The target is bacterial dihydrofolate reductase.

Target sequence: MDAIVAVYSDWGIGAGGTQPVVLKADRAQFKRVTDGKTVIVGRRTLADFPNGKPLKGRRNIVVTRQNILIDGADIAHSVAEAAELCKDEATVVIGGASVYRDFFPLIDRVFVTKIDLRPESDSFFPNLDELCDWQLVDNGEELHEGDTAYRFTVYERK

Starting minibinder sequence: MNYTDEEYEERFDAAIDYLVEQGIMTERQRGNWFIYSAAIPPEEAVYELIEEYPNADYSKFFDV

This is the structural model for those sequences.
Amino acid sequence: MDAIVAVYSDWGIGAGGTQPVVLKADRAQFKRVTDGKTVIVGRRTLADFPNGKPLKGRRNIVVTRQNILIDGADIAHSVAEAAELCKDEATVVIGGASVYRDFFPLIDRVFVTKIDLRPESDSFFPNLDELCDWQLVDNGEELHEGDTAYRFTVYERK
Amino acid sequence: MNYTDEEYEERFDAAIDYLVEQGIMTERQRGNWFIYSAAIPPEEAVYELIEEYPNADYSKFFDV
């Protein structure tokens, strides 16, 4: 199972459920990684999309404990249920923080955009550089969007 | 409007930043629009933005 995340220099992923810096290149990366795949998304993250709509052009599995129906999405009430729904499918975890945490044992590859900024964050992705069972397998060149340096990286579980 | 996909994205980004400056959109909503817009064609994203915030002045960004 894959994940995609944009992190700051401290592996922060945002404050108040949002990421304060967004790159045009990160939109293209998100589209390239998730296009034609199944995505796993938290209920609160989905609710914050415009009109609470699922992402178009891909299967959405929404993780929630609530007994609800969301038009255009499949509902999973647990990690195990989500894993069963998407077995045999190319799947990407897209957030938020609690979904990254709960699915982390199943994730074996992470597409990480590293943004060379350090805004204050209240949510973090695990620092894969500090985990001995993870390795950096693709360290993209430093790129710039305006004054902001960033790079695309790929980590794999050993 | 007859923009390229790149022009739609540039104008969309400018309009988003303006909506945040005006207090019409929050920083949280900006981040969510960014992720959501990645899933759809740029022209569609512009029209959905205008539909969601119909009372804003878009004259600097779009021919509407």

All structures and binding effects here are predictions from modelled interfaces, not measurements.

## Trial 1: Position 50

The binder receives leucine in place of Ile50, a helix 3 residue with no steady target contact. The variant is predicted to perform on par with the starting design, which remains the incumbent. Leucine makes no lasting contact either, which probably explains the tie.

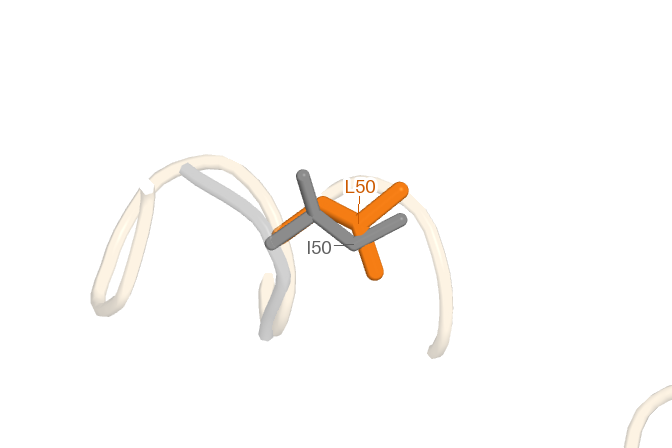
Leucine (orange) in place of binder Ile50 (gray), with no target residue (blue in other close-ups) near enough to draw. Here and below, any dashes link polar atoms that lie close in one sampled model; the text follows the consensus of the predictions, so the two can differ.

## Trial 2: Position 52

Glutamine goes in place of Glu52, which hydrogen-bonds from helix 3 to the target's Asn51. This variant is predicted to bind about the same, so the incumbent stays. Glutamine only grazes Asn51, suggesting that the bond contributes little.

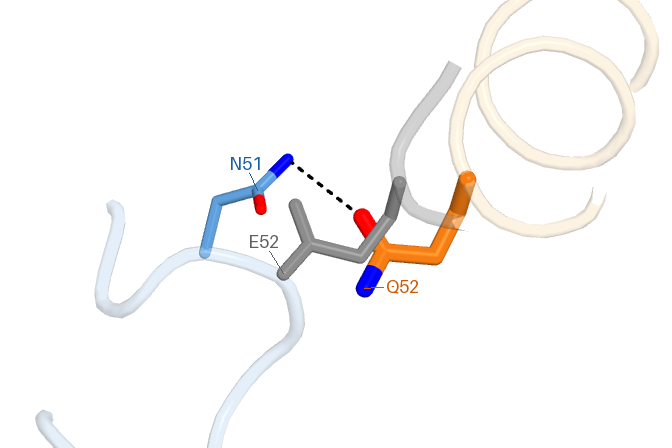
Glutamine in place of binder Glu52, beside target Asn51.

## Trial 3: Position 36

Valine in place of Tyr36 removes a helix 2 ring that rests against the target's Pro50 and Lys53. The binder ends up with about the same predicted affinity, and tyrosine stays. Valine packs against target Phe49, Pro50 and Leu55, plausibly trading one nonpolar contact for another.

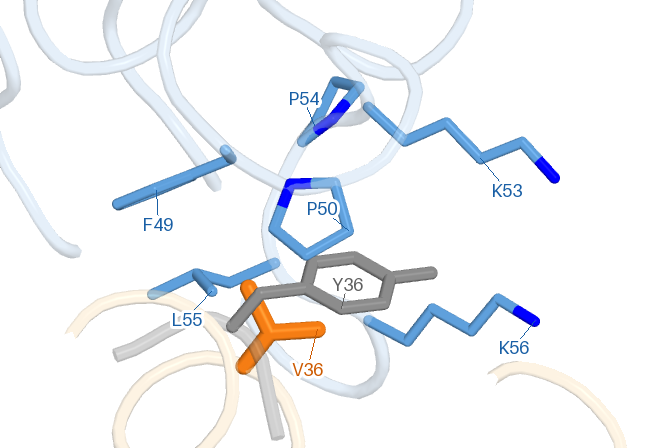
Valine in place of binder Tyr36, near target Phe49, Pro50, Lys53 and Leu55.

## Trial 4: Position 34

In helix 2, Phe34 lies against the target's Val22 and Arg27. With lysine in place of Phe34, engagement is expected to be impaired, and the replacement is dropped. The variant cannot be docked reliably, but losing a hydrophobic ring and adding positive charge near Arg27 are both plausible costs.

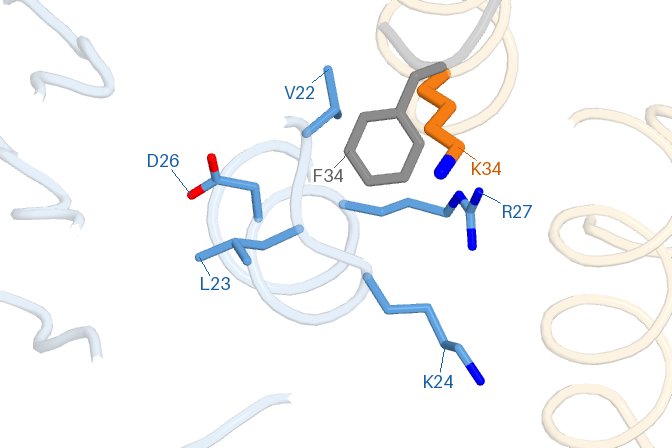
Lysine in place of binder Phe34, near target Val22, Lys24 and Arg27.

## Trial 5: Position 28

Asparagine goes in place of Arg28, a helix 2 residue that packs and forms a salt bridge with the target's Asp48. Predicted binding is essentially unaffected, and arginine stays. Asparagine leans on target Thr18 instead, while a new bridge from binder Asp17 to target Lys24 may offset the loss.

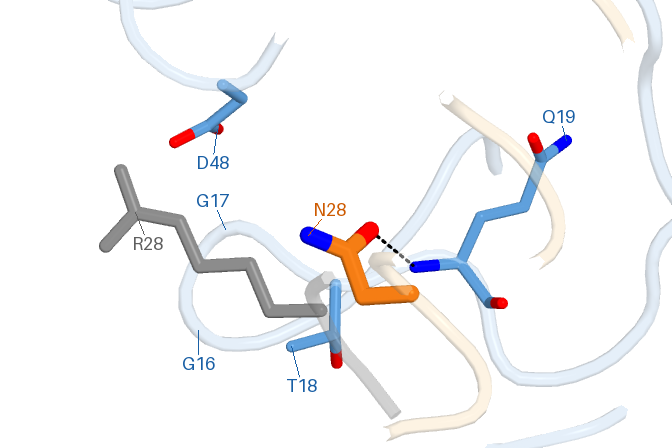
Asparagine in place of binder Arg28, near target Gly17, Thr18 and Asp48.

## Trial 6: Position 44

Aspartate in place of Glu44 shortens a helix 3 side chain that pairs with the target's Lys56. Computed binding holds steady, and the incumbent stands. Aspartate keeps no regular target contact, so this salt bridge appears dispensable.

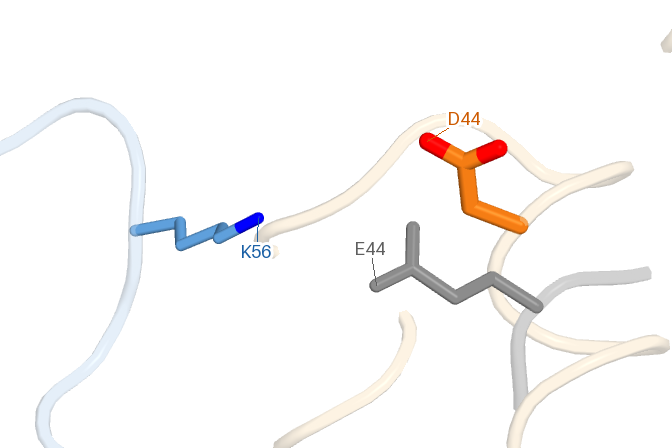
Aspartate in place of binder Glu44, near target Lys56.

## Trial 7: Position 44

Lysine in place of Glu44 reverses the binder's charge in that same bridge to target Lys56. The variant is modelled as performing on par with the incumbent and is set aside. Two positive groups now sit close together, perhaps tolerated because flexible lysines can turn toward water.

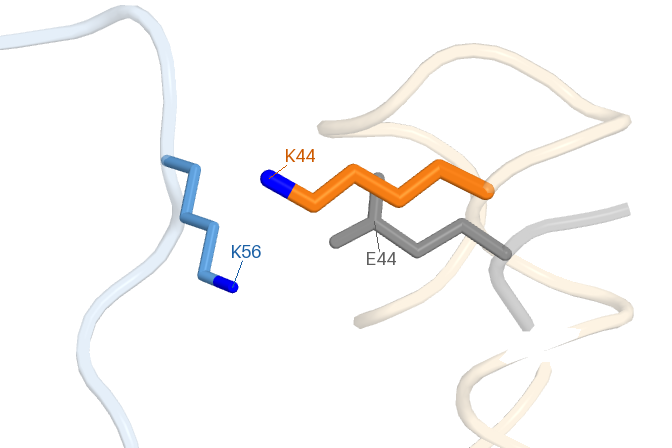
Lysine in place of binder Glu44, near target Lys56.

## Trial 8: Position 34

Tyrosine in place of Phe34 adds a hydroxyl to the ring touching the target's Val22 and Arg27. The prediction is that it binds about the same, so phenylalanine stays. Tyrosine contacts target Val22 and Lys24, and its ring apparently preserves enough packing in this setting.

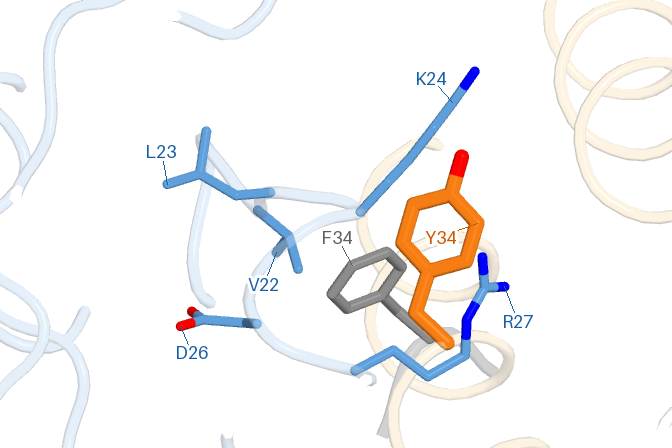
Tyrosine in place of binder Phe34, near target Val22, Lys24 and Arg27.

## Trial 9: Position 35

Tyrosine goes in place of Ile35, which packs from helix 2 against the target's Phe30 and Phe49. The binder ends up with better predicted binding and becomes the incumbent.

Tyr35 lies against target Asp26, Arg27 and Phe30 and hydrogen-bonds to Asp26. The binder's Ser37 and the backbone of its Phe34 also gain hydrogen bonds to target Arg27. The likely advantage is that tyrosine serves both parts of a mixed site, offering a ring to the nonpolar surface and a hydroxyl to the carboxylate.

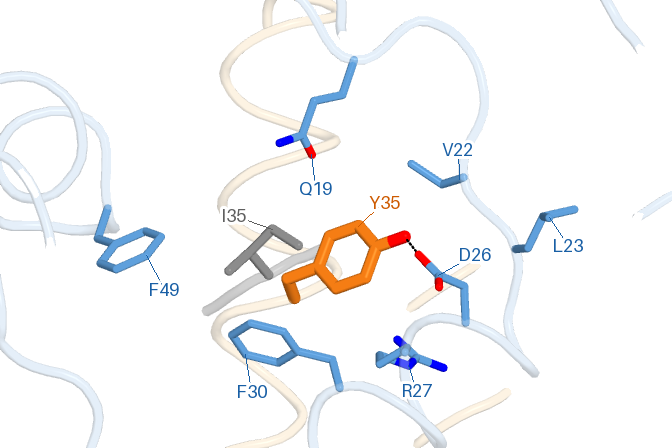
Tyrosine in place of binder Ile35, near target Asp26, Arg27, Phe30 and Phe49.

## Trial 10: Position 30

Arg30, in helix 2, only brushes the target's Pro20. If the binder takes aspartate in place of Arg30, its predicted engagement is impaired, so arginine stays. No dependable bound arrangement emerges, and contacts therefore cannot explain the loss. Charge reversal or aspartate's low helix propensity may contribute.

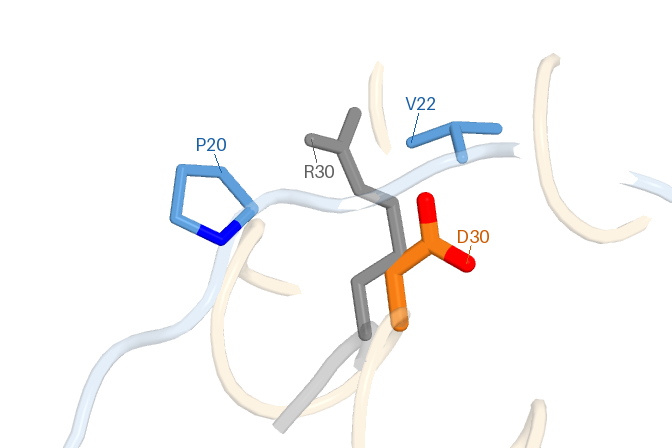
Aspartate in place of binder Arg30, near target Pro20 and Val22.

## Trial 11: Position 12

Lysine goes in place of Phe12, a helix 1 residue in marginal contact with the target's Arg27. The result is poorer predicted binding, and the incumbent stands. Lysine brings positive charge close to Arg27, which loses its hydrogen bonds to binder Phe34 and Ser37. Repulsion probably disturbs this network.

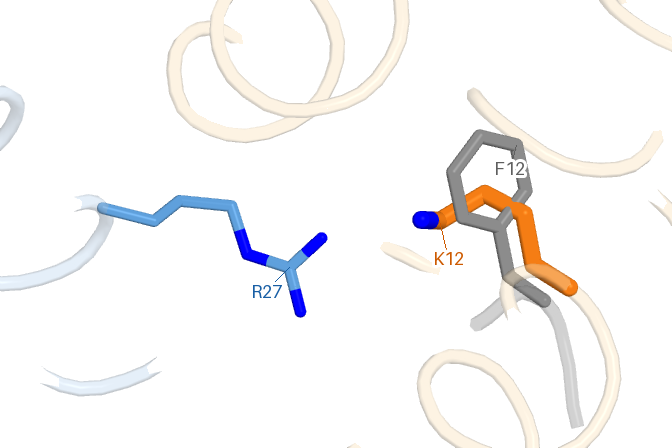
Lysine in place of binder Phe12, beside target Arg27.

## Trial 12: Position 32

Glycine goes in place of Asn32, a helix 2 residue that packs against the target's Asp48 and Phe49 and hydrogen-bonds to the Asp48 backbone. Predicted binding improves greatly, and Gly32 joins Tyr35 in the incumbent.

Glycine itself only skims target Asp48, Phe49 and Pro50. However, binder Tyr36 gains a hydrogen bond to target Lys53 and binder Ala39 meets target Lys56, while binder Phe34 and Tyr35 give up some contacts. Removing the side chain may relieve crowding and let the helix settle better. A residue can apparently make a hydrogen bond and still be in the way.

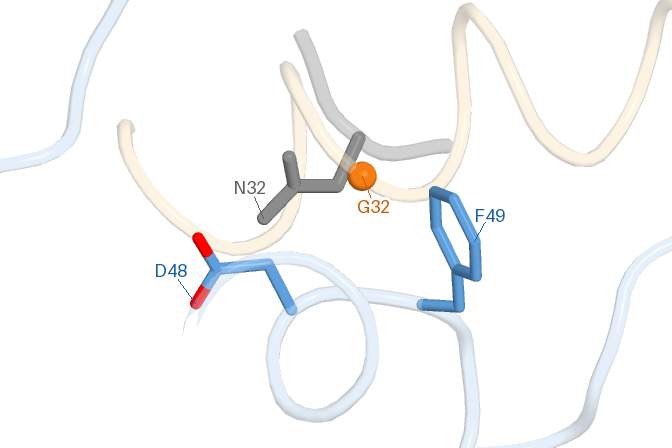
Glycine in place of binder Asn32, beside target Asp48 and Phe49.

## Trial 13: Position 52

Glutamine in place of Glu52 returns on the new incumbent, where glutamate still hydrogen-bonds to the target's Asn51. Predicted performance is again on par, and glutamate stays. This time glutamine keeps the bond, suggesting that the charge is unnecessary.

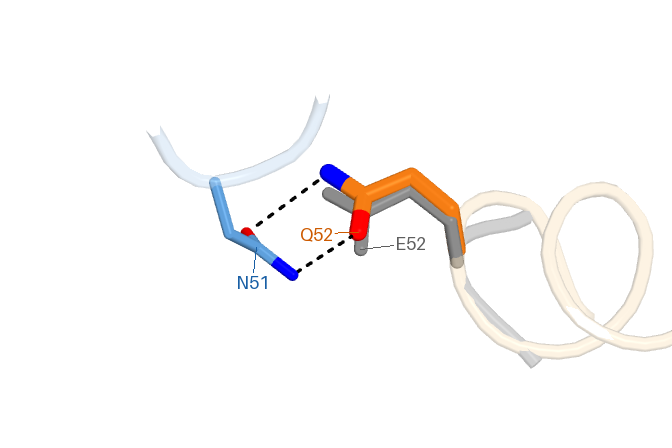
Glutamine in place of binder Glu52, beside target Asn51.

## Trial 14: Position 27

Leucine goes in place of Glu27, a helix 2 residue that scarcely reaches the target's Thr18. This variant is predicted to bind better and becomes the incumbent.

Leucine packs against Thr18, plausibly because a nonpolar side chain suits threonine's methyl group. Binder Arg30 also gains hydrogen bonds to the backbone of target Gln19 and Pro20, and binder Asp13 settles against target Lys24, so the benefit may extend beyond one contact.

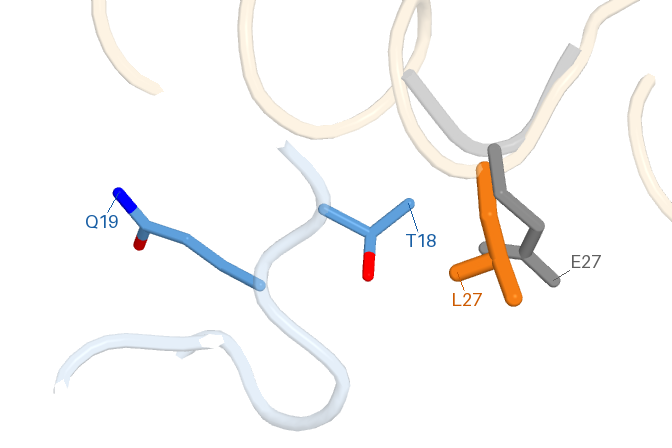
Leucine in place of binder Glu27, beside target Thr18 and Gln19.

## Trial 15: Position 34

Binder Phe34 now touches the target's Val22, Leu23 and Arg27. With tryptophan in place of Phe34, engagement is expected to be preserved, and the incumbent stays. Tryptophan keeps those partners, adds target Lys24 and hydrogen-bonds to the Leu23 backbone. Binder Tyr35 and Ser37 lose contacts with Arg27, however, so gains and losses may cancel.

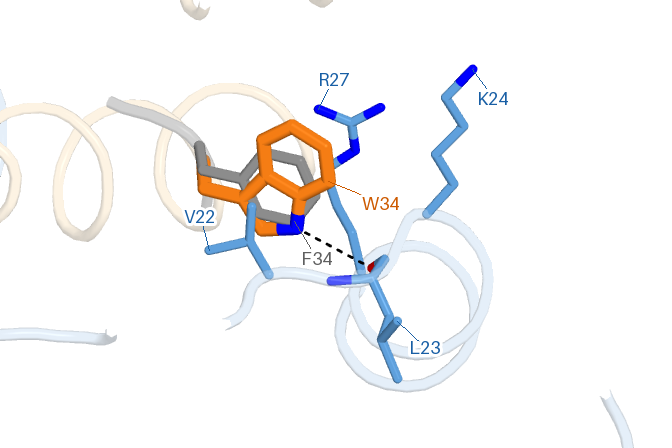
Tryptophan in place of binder Phe34, near target Val22, Leu23, Lys24 and Arg27.

## Trial 16: Position 35

Isoleucine in place of Tyr35 restores the original residue where tyrosine contacts the target's Asp26, Arg27 and Phe30. The outcome is poorer predicted binding, so tyrosine stays. Isoleucine packs against target Phe30, Phe49 and Leu55 but cannot hydrogen-bond to Asp26, and binder Ser37 loses its bond to Arg27. Hydrophobic contact alone seems an incomplete substitute.

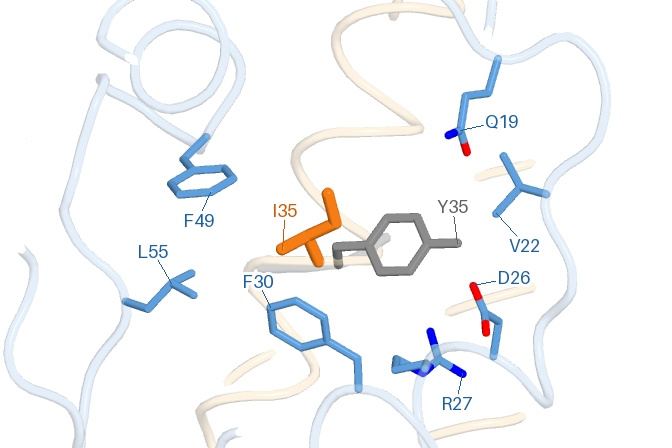
Isoleucine in place of binder Tyr35, near target Asp26, Phe30, Phe49 and Leu55.

## Trial 17: Position 35

Serine in place of Tyr35 keeps a hydroxyl but removes the ring lying against the target's Asp26, Arg27 and Phe30. Predicted binding deteriorates sharply, and the replacement is dropped. Serine packs only against target Phe49. Binder Glu9 also loses its salt bridge to Arg27, and binder Arg30 its bond to target Gln19. Serine is probably too short to reach Asp26 and too small to fill the site as even isoleucine does.

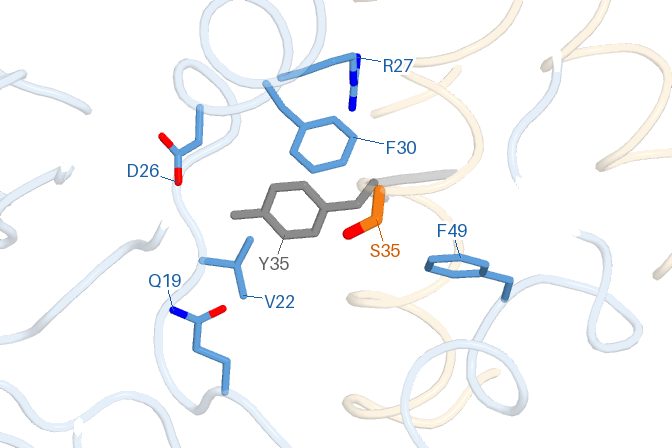
Serine in place of binder Tyr35, near target Asp26, Arg27, Phe30 and Phe49.

## Trial 18: Position 34

Tyrosine in place of Phe34 is tried again, with the original ring now against the target's Val22, Leu23 and Arg27. The variant is predicted to perform worse than the incumbent and is discarded.

Tyrosine keeps that packing and hydrogen-bonds to the backbone of target Leu23 and Lys24, while binder Tyr35 and Ser37 lose contacts with Arg27. Tryptophan incurs the same losses without penalty, so contacts do not fully explain the result. The contrast with trial 8 shows that a replacement's effect can depend on the surrounding design.

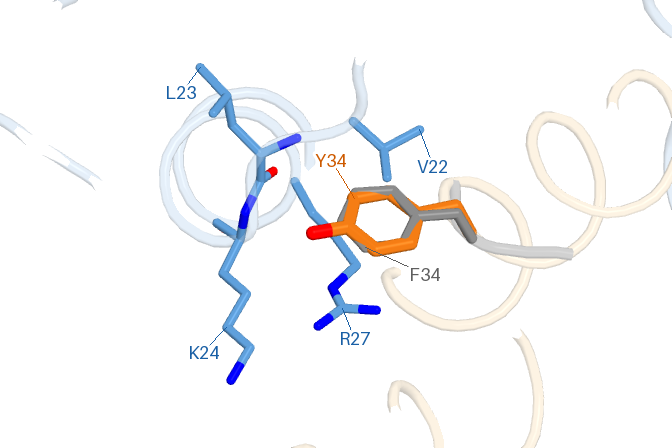
Tyrosine in place of binder Phe34, near target Val22, Leu23, Lys24 and Arg27.

## What the predictions favor

The best design is the incumbent from trial 14, carrying Leu27, Gly32 and Tyr35. Its interface is confidently modelled, and it is predicted to bind far better than the starting design.

Final sequence: MNYTDEEYEERFDAAIDYLVEQGIMTLRQRGGWFYYSAAIPPEEAVYELIEEYPNADYSKFFDV

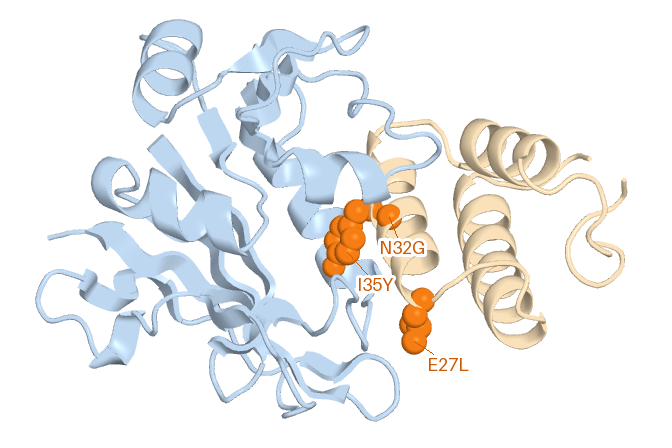
The final complex, with the target pale blue, the binder pale orange and the changed side chains as orange spheres.

The predictions favor an interface carried by binder helix 2. Position 35 does best with tyrosine, which combines packing against target Phe30 with a hydrogen bond to target Asp26. Position 32 favors glycine opposite target Asp48 and Phe49, and position 27 favors nonpolar leucine against target Thr18. Position 34 calls for an aromatic ring, with phenylalanine or tryptophan preferred in the final setting.

The predictions argue against lysine at binder positions 12 and 34, both near target Arg27, against aspartate in place of Arg30, and against smaller residues at 35. Binder positions 28, 36, 44, 50 and 52 tolerate the replacements tried but gain nothing from them.